# Tuning a nanobody against an Aeromonas diguanylate cyclase

The target is a sensor domain-containing diguanylate cyclase from Aeromonas, and the binder is a 113-residue nanobody.

Target sequence: MNPQGEVTWLWDRGRVVDRDADGKPLRIMGSHIDITQRKAYEQRLAERANSDALTGLLNRQGFGKAFAQQQHDGAGALLFIDLDDFKGINDQLGHACGDQVLQQMAEWLRLIMPGSALCGRYGGDEFVVHLSRGVSSHALAELADALIGRMQSYVPRPGCSQRVGLSIGIALWEGASLSFRQALEVADQAMYEAKARGKRAWHLLRV

Starting nanobody: DVQLQASGGGSVQAGGSLRLSCVASQNVFRFALMGWYRQVPGSQRERVALILKLSTIYAGSVEGRFTISRDNAKNSIYLQMNNLKPEDSAVYYCRASRRSDYWGQGTQVTVSS

This is the structural model for those sequences.
């Protein structure tokens, strides 16, 4: 019961036991709506715990859970994506502009990646993508090139000469599954090589 | 161009040990990863152990039995293989990768029952 004397219906066990001044159910009997409301609340908490509020992508925790639940019969890929010079965007154009860059990156991930892909924001300017089925190195190269090309052409603010690049590390495996930690370690090493080539590039390591 | 020479294979009874060596013609710490793969006839090469800059990765079937290591002074990586089983019999290839992949010629490991 709420402090205003209102009664709410319980579908699972119930009858209206009281109504508020507007005729709406004031008191609910039983646990079904309470369980339903509790389950809906628990779902919303889990979604907030597993999603990035700015981009709507999975956050670090949510991505790790989804990765662990989805894969395991051999082939897969992980892309680890870093925005080159993102601090410079925030410092020169403000954090609102930086937030828009992150949201734009998320939109491109949803557009370019297969619908089955897991996409997440791993850190402040870092994104991760998992493809759980075998994907050719050629297809991965095309996906990486498409992302790099879009960000390279993106103007963060009208009239701005500032540009943001992407450095992408790709882990590609088949035969035996990797844990998320293992896949990320390989992709991180590949990203290091992409950055060593002058950034705005990708590198792929097979495992 | 990078040259890798694998050695240390041989025949051993189940439960035995072998140590594989792979000597590179360049500094081994310059590679993004190095490691060992194995192949039996009619199968694809399978990953056995990788060594990265900060960590190692093992196939589940060898974890706890095999240890990969690197010796920068000798431009070498090693695979210590303990408690060998007949299913470990294969040709073992060392690999080094940075921008290109380099493979050794392979060394045969045979484990008898």
């Amino acid at each position: 019961m709420n402090p205003q004397g209102e009664v709410t219906w319980l579908w699972d066990r119930g009858r209206v036991v009281d109504r508020d001044a507007d005729g709406k159910p004031l008191r609910i009997m039983g646990s079904h709506i309470d369980i339903t409301q509790r389950k809906a609340y628990e779902q919303r908490l889990a979604e907030r715990a597993n999603s990035d509020a700015l981009t709507g992508l999975l956050n670090r925790q949510g991505f790790g859970k989804a990765f662990a639940q989805q894969q395991h019969d051999g082939a897969g890929a992980l892309l680890f994506i870093d925005l080159d010079d993102f601090k410079g965007i925030n410092d020169q154009l403000g954090h609102a502009c930086g937030d828009q860059v992150l949201q734009q990156m998320a939109e491109w991930l949803r557009l370019i990646m297969p619908g089955s892909a897991l996409c997440g924001r791993y850190g402040g300017d870092e994104f991760v993508v998992h493809l759980s089925r075998g994907v050719s190195s050629h297809a991965l190269a095309e996906l990486a090139d498409a992302l790099i090309g879009r960000m390279q052409s993106y103007v963060p603010r009208p009239g701005c000469s500032q540009r943001v690049g992407l450095s992408i590390g790709i882990a590609l495996w088949e035969g035996a599954s990797l844990s998320f930690r293992q896949a990320l370690e390989v992709a991180d090493q590949a990203m290091y090589e992409a950055k060593a080539r002058g950034k705005r590039a990708w590198h792929l390591l097979r495992v | 161009d990078v040259q890798l020479q694998a050695s240390g294979g041989g025949s051993v009874q189940a439960g035995g040990s072998l140590r594989l060596s792979c000597v590179a013609s360049q500094n081994v710490f310059r590679f993004a990863l190095m490691g060992w793969y194995r192949q039996v006839p009619g199968s694809q090469r399978e990953r056995v152990a990788l060594i990265l800059k900060l960590s190692t990765i093992y196939a589940g079937s060898v974890e706890g039995r095999f240890t990969i290591s690197r010796d920068n002074a000798k431009n070498s990586i090693y695979l210590q293989m303990n408690n060998l089983k007949p299913e470990d019999s294969a040709v073992y290839y060392c690999r080094a990768s940075r921008r290109s992949d380099y493979w050794g010629q392979g060394t045969q490991v045979t484990v008898s029952s």

The site combines a helical stretch of the target, from Gln182 to Arg197, with a strand from His203 to Val207 and a nearby segment from Trp173 to Leu178. The nanobody meets it with its three binding loops (CDR1 to CDR3) and its framework residue Arg47. Numbering runs sequentially along each chain and follows no antibody scheme.

All structures and binding effects here are computed, not measured.

## 1. R30I, K53R and S97Q

Binder Arg30 in CDR1 has no lasting target contact, Lys53 in CDR2 rests on target Gln189, and Ser97 in CDR3 grazes target Leu205. How do R30I, K53R and S97Q together affect recognition?

Result: Predicted recognition improves greatly, and this mutant becomes the running best. Arg53 forms a salt bridge with target Asp188, lies against Tyr192 and makes a backbone hydrogen bond to Gln189. Gln97 meets target Leu205 and hydrogen-bonds to the Arg206 backbone, while Ile30 stays unengaged. The longer reach at 53 and 97 may help, but no substitution can be credited alone.

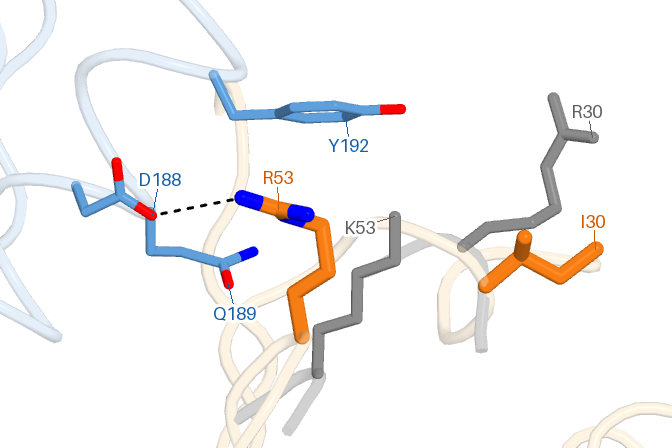
K53R and R30I with target Asp188, Gln189 and Tyr192; in close-ups, old side chains are gray, new ones orange and target residues blue. Here and below, any dashes link polar atoms that lie close in one sampled model; the discussion ignores those that don't recur across predictions.

## 2. S55T

Binder Ser55 in CDR2 hydrogen-bonds to target Glu185. Is S55T an upgrade over the running best?

Result: No, it is predicted to be a large downgrade. Thr55 keeps the bond and adds contact with target Gln182, but binder Leu33 loses target Leu205 and Val207. Threonine branches close to the backbone, which may nudge the nanobody into a poorer fit.

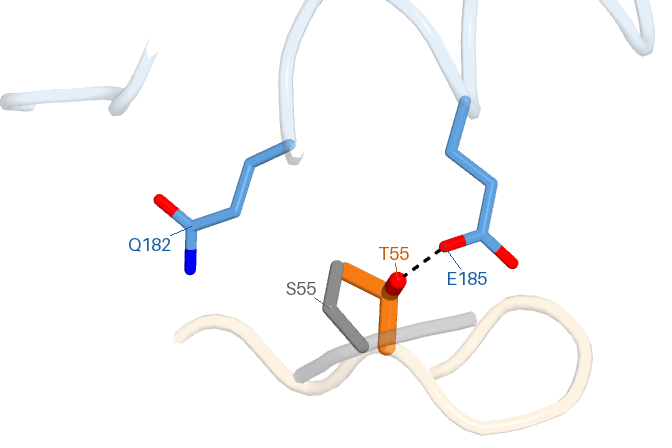
S55T with target Gln182 and Glu185, the old binder laid onto the new pose.

## 3. S55N

The running best still has Ser55, hydrogen-bonded to target Glu185. Does S55N weaken or strengthen binding?

Result: It strengthens predicted binding and is carried forward. Asn55 lies against Glu185 without the hydrogen bond, and binder Arg47 gains contact with target Leu178. The fit of a neutral side chain seems to matter more here than that bond.

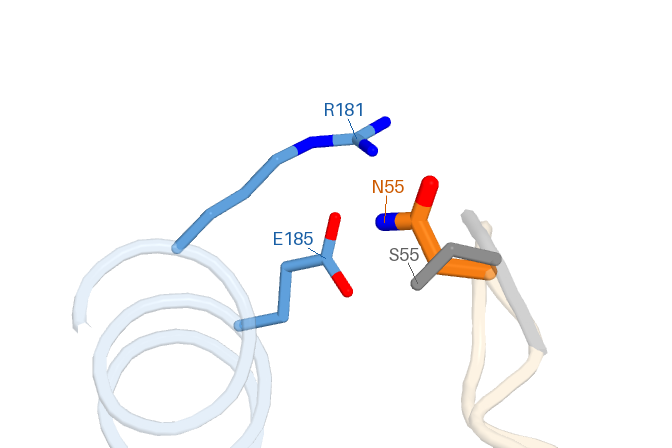
S55N with target Arg181 and Glu185.

## 4. L52W

Binder Leu52 in CDR2 nestles against target Glu185, Val186 and Gln189. What does L52W do to recognition?

Result: Modelled recognition suffers badly, so Leu52 stays. Trp52 keeps Glu185 and Val186 and hydrogen-bonds to the backbone of target Gln182, but gives up Gln189. Binder Leu33 and Arg47 lose target Leu205 and Leu178, respectively. The large ring probably cannot fit against the helix without displacing the nanobody.

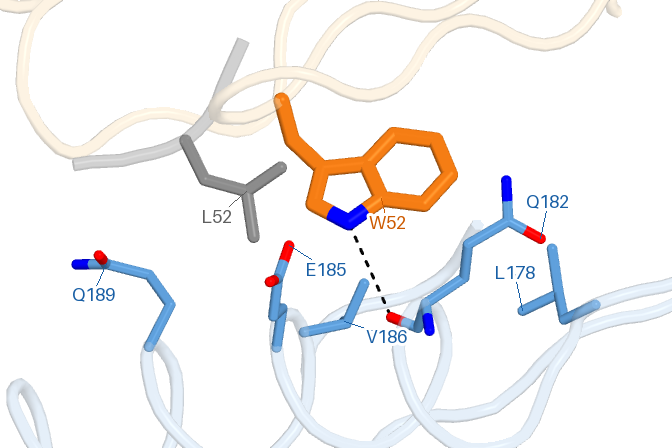
L52W with target Leu178, Gln182, Glu185, Val186 and Gln189.

## 5. R98G

Binder Arg98 in CDR3 makes a salt bridge with target Glu193 and a backbone hydrogen bond to His203. Does R98G improve on the running best?

Result: No, it is a computed downgrade, and Arg98 is kept. Gly98 only brushes His203, and binder Arg99 also loses its salt bridge to Glu193. Glycine removes a matching charge and probably loosens the loop.

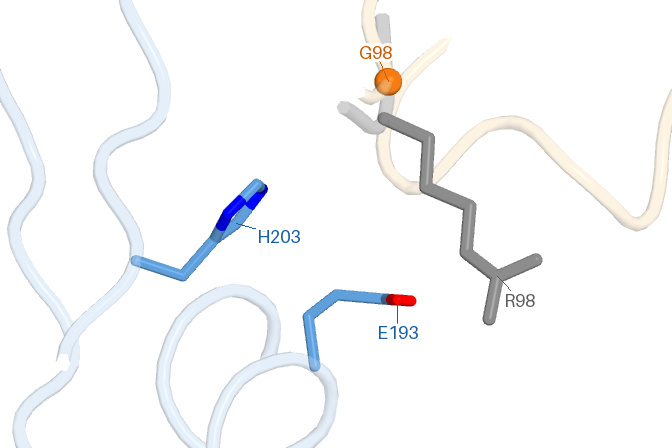
R98G with target Glu193 and His203.

## 6. I57S

Binder Ile57 in CDR2 leans on target Gln182. Is binding weaker or stronger with I57S?

Result: It is predicted to be much weaker, and the mutant is dropped. Ser57 hydrogen-bonds to Gln182, and binder Asn55 to target Glu185. Such bonds compete with water and apparently do not make up for isoleucine's nonpolar bulk.

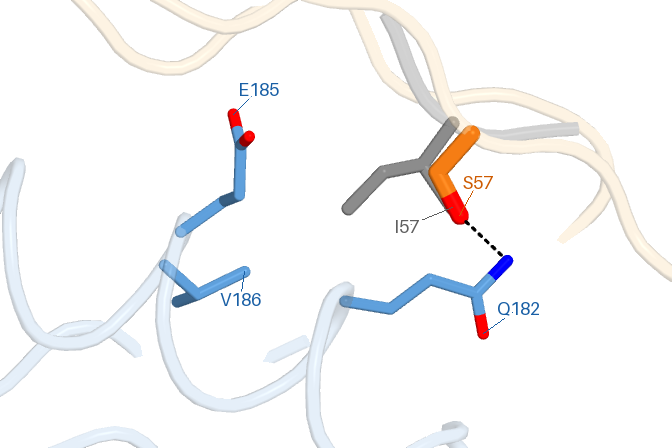
I57S with target Gln182, Glu185 and Val186.

## 7. R99D

Binder Arg99 in CDR3 forms a salt bridge with target Glu193 and lies against target Arg197. How does recognition respond to R99D?

Result: Predicted recognition improves, and Asp99 joins the running best. It gives up Glu193 for a salt bridge with Arg197, and turning a repulsion into an attraction is the likely benefit. Contacts also shift in CDR1, where binder Ala32 meets target Glu193 and Leu205 as Leu33 leaves the target strand.

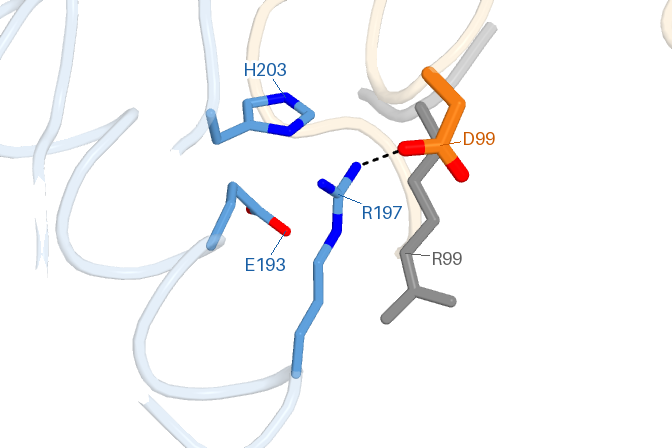
R99D with target Glu193, Arg197 and His203.

## 8. R53P

In the running best, binder Arg53 rests on target Tyr192 and makes a backbone hydrogen bond to Gln189, though its bridge to Asp188 is no longer seen. Is R53P an upgrade?

Result: No, the prediction is a steep downgrade, so Arg53 remains. Pro53 loses both contacts and only skims target Glu185 and Gln189. Proline is short, lacks a backbone NH and constrains the loop, any of which could contribute.

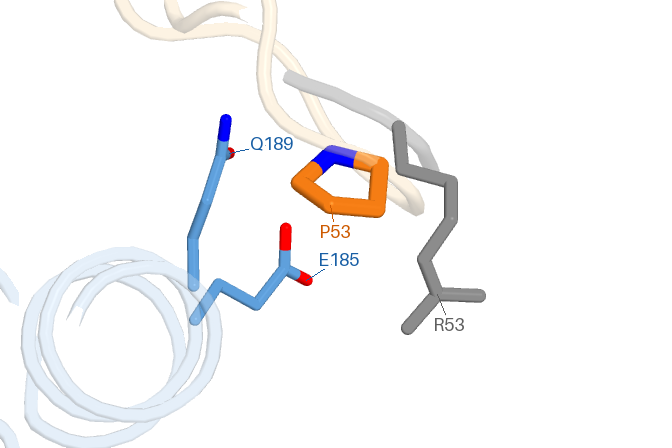
R53P with target Glu185 and Gln189, the old binder laid onto the new pose.

## 9. R95Y

Binder Arg95 in CDR3 hydrogen-bonds to the backbone of target Arg206. Does R95Y weaken or strengthen binding?

Result: It weakens computed binding and is set aside. Tyr95 hardly reaches Arg206, and binder Arg98 loses its salt bridge with target Glu193. A rigid ring probably cannot place a hydrogen-bond donor where flexible arginine does.

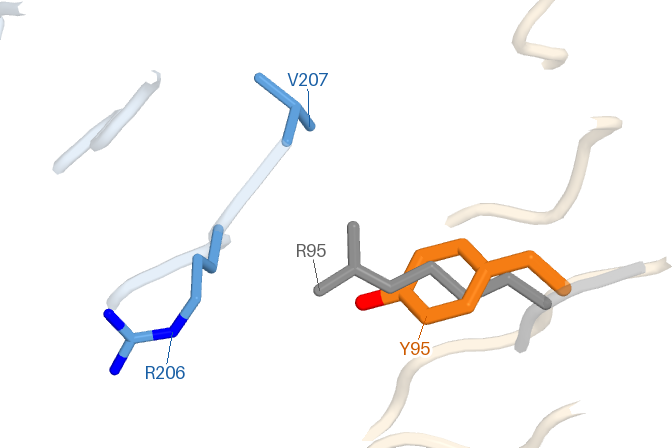
R95Y with target Arg206 and Val207.

## 10. Y58W

Binder Tyr58 in CDR2 makes only glancing contact with target Gln182. What effect does Y58W have on recognition?

Result: Recognition is predicted to suffer, and Tyr58 stays. Trp58 spreads over target Leu178, Gln182, Val186 and Val207, but binder Leu52, Arg53 and Asn55 lose their packing against target Val186, Tyr192 and Glu185, respectively. The new contacts seem not to repay the disturbance to the rest of CDR2.

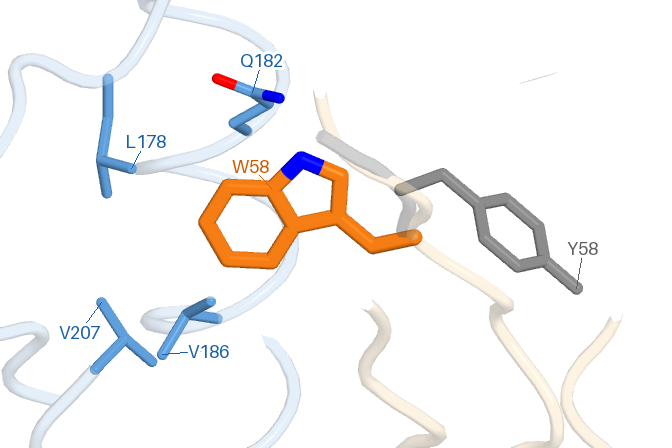
Y58W with target Leu178, Gln182, Val186 and Val207, the old binder laid onto the new pose.

## 11. N55D

Binder Asn55 sits against target Glu185. Is N55D a step up from the running best?

Result: No, it is a large step down in predicted binding, and Asn55 is kept. Asp55 leaves Glu185 and hydrogen-bonds to target Gln182, while binder Ala32 loses target Glu193 and Leu205. Aspartate has nearly the shape of asparagine, so repulsion from Glu185 is the likely cause.

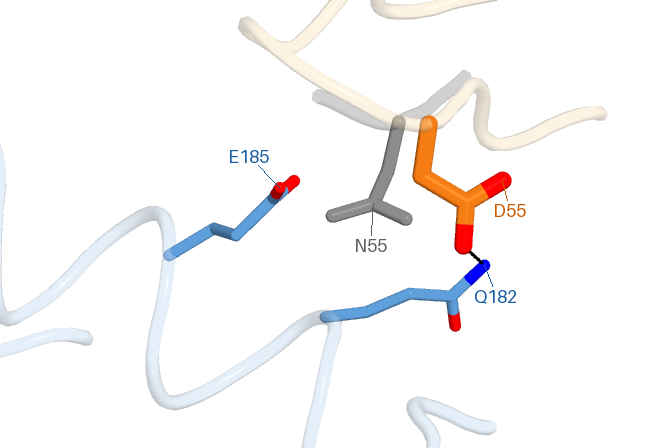
N55D with target Gln182 and Glu185, the old binder laid onto the new pose.

## 12. L50H

Binder Leu50 in CDR2 presses against target Val207. Does L50H loosen or tighten binding?

Result: Modelled binding loosens sharply, so Leu50 remains. His50 still touches Val207, but binder Arg95 loses its hydrogen bond to the backbone of target Arg206. A polar ring is probably a poor partner for valine and may unsettle the contacts next to it.

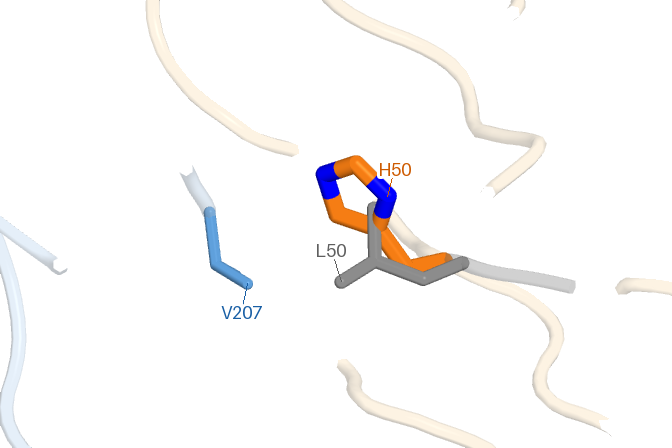
L50H with target Val207.

## 13. N55I, I57P and R95H

Binder Asn55 and Ile57 rest on target Glu185 and Gln182, respectively, and Arg95 bonds to the backbone of target Arg206. How does recognition fare with N55I, I57P and R95H together?

Result: Predicted recognition suffers greatly, and none of the three is kept. The mutant cannot be placed reliably on the target, so contacts cannot explain the loss or assign it to one substitution.

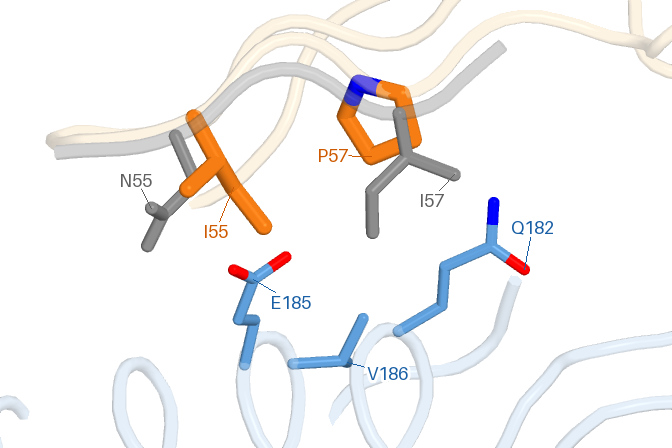
N55I and I57P with target Gln182, Glu185 and Val186.

## 14. N55E

Binder Asn55 still lies against target Glu185. Is N55E an upgrade?

Result: No, it is a major computed downgrade and is discarded. Glu55 keeps contact with Glu185 and gains a salt bridge with target Arg181, but binder Leu52 loses target Gln189, and binder Ala32 loses target Glu193 and Leu205. As with aspartate, a negative charge beside Glu185 may shift the nanobody out of its better position.

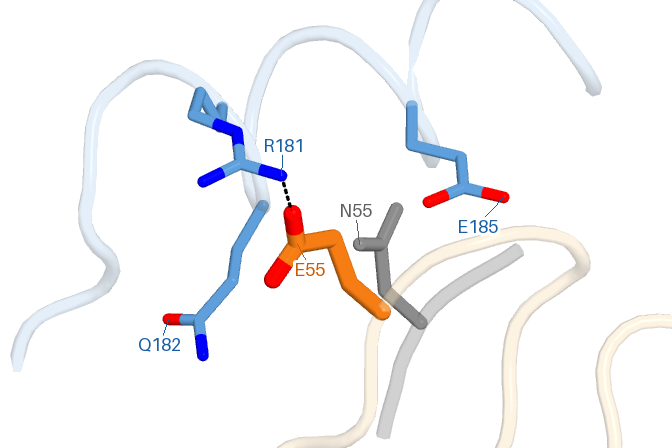
N55E with target Arg181, Gln182 and Glu185, the old binder laid onto the new pose.

## 15. I57S

Binder Ile57 still leans on target Gln182, now in a design that carries Asp99. Does I57S weaken or strengthen binding in this setting?

Result: It weakens predicted binding, and Ile57 stays. This time Ser57 scarcely meets Gln182. A loss in both backgrounds supports the idea that isoleucine's packing matters.

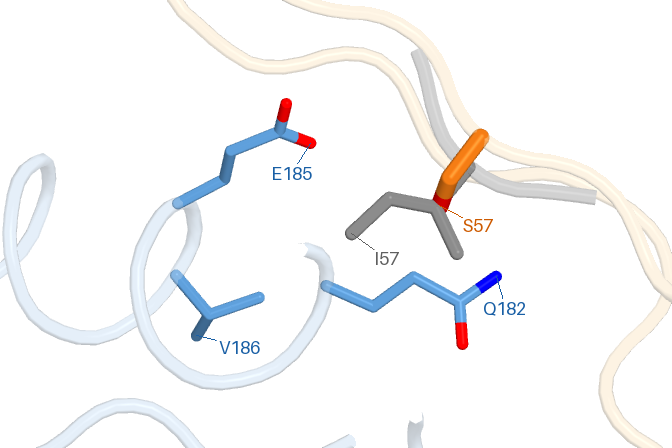
I57S with target Gln182, Glu185 and Val186.

## What this target wants from a binder

The best design overall is mutant 7, which carries R30I, K53R, S55N, S97Q and R99D. It is predicted to bind far better than the starting nanobody, and its interface is modelled with confidence.

Final nanobody: DVQLQASGGGSVQAGGSLRLSCVASQNVFIFALMGWYRQVPGSQRERVALILRLNTIYAGSVEGRFTISRDNAKNSIYLQMNNLKPEDSAVYYCRAQRDSDYWGQGTQVTVSS

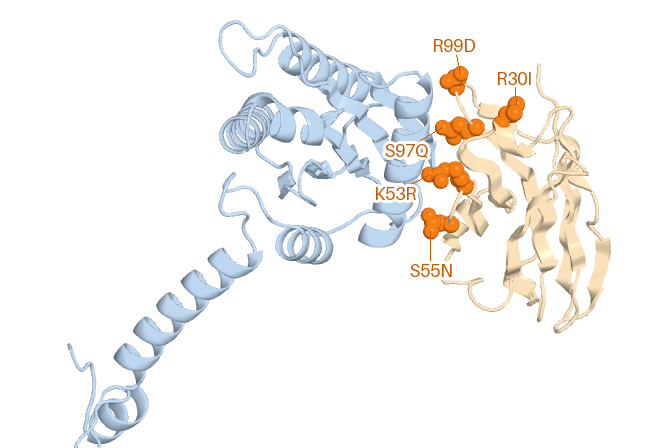
The final complex, with the target pale blue, the binder pale orange and side chains that differ from the start as orange spheres.

Along the target helix, the predictions favor medium-sized aliphatic side chains at binder positions 52 and 57, arginine at 53 against target Tyr192, and neutral asparagine at 55 beside target Glu185. At the helix's far end they favor matched charges, with binder Arg98 facing target Glu193 and binder Asp99 facing target Arg197.

Along the target strand, they favor nonpolar Leu50 on target Val207 and a long hydrogen-bond donor, Arg95, at the backbone of target Arg206. Binder Ala32, Arg47 and Gln97 also contact this strand, though none is tested alone.

The predictions disfavor acids or threonine at binder position 55, tryptophan at 52 or 58, histidine at 50, serine at 57, tyrosine at 95, proline at 53 and glycine at 98. Several of these add a hydrogen bond, a salt bridge or broader packing and still fare worse, so weigh each new contact against what the rest of the interface gives up.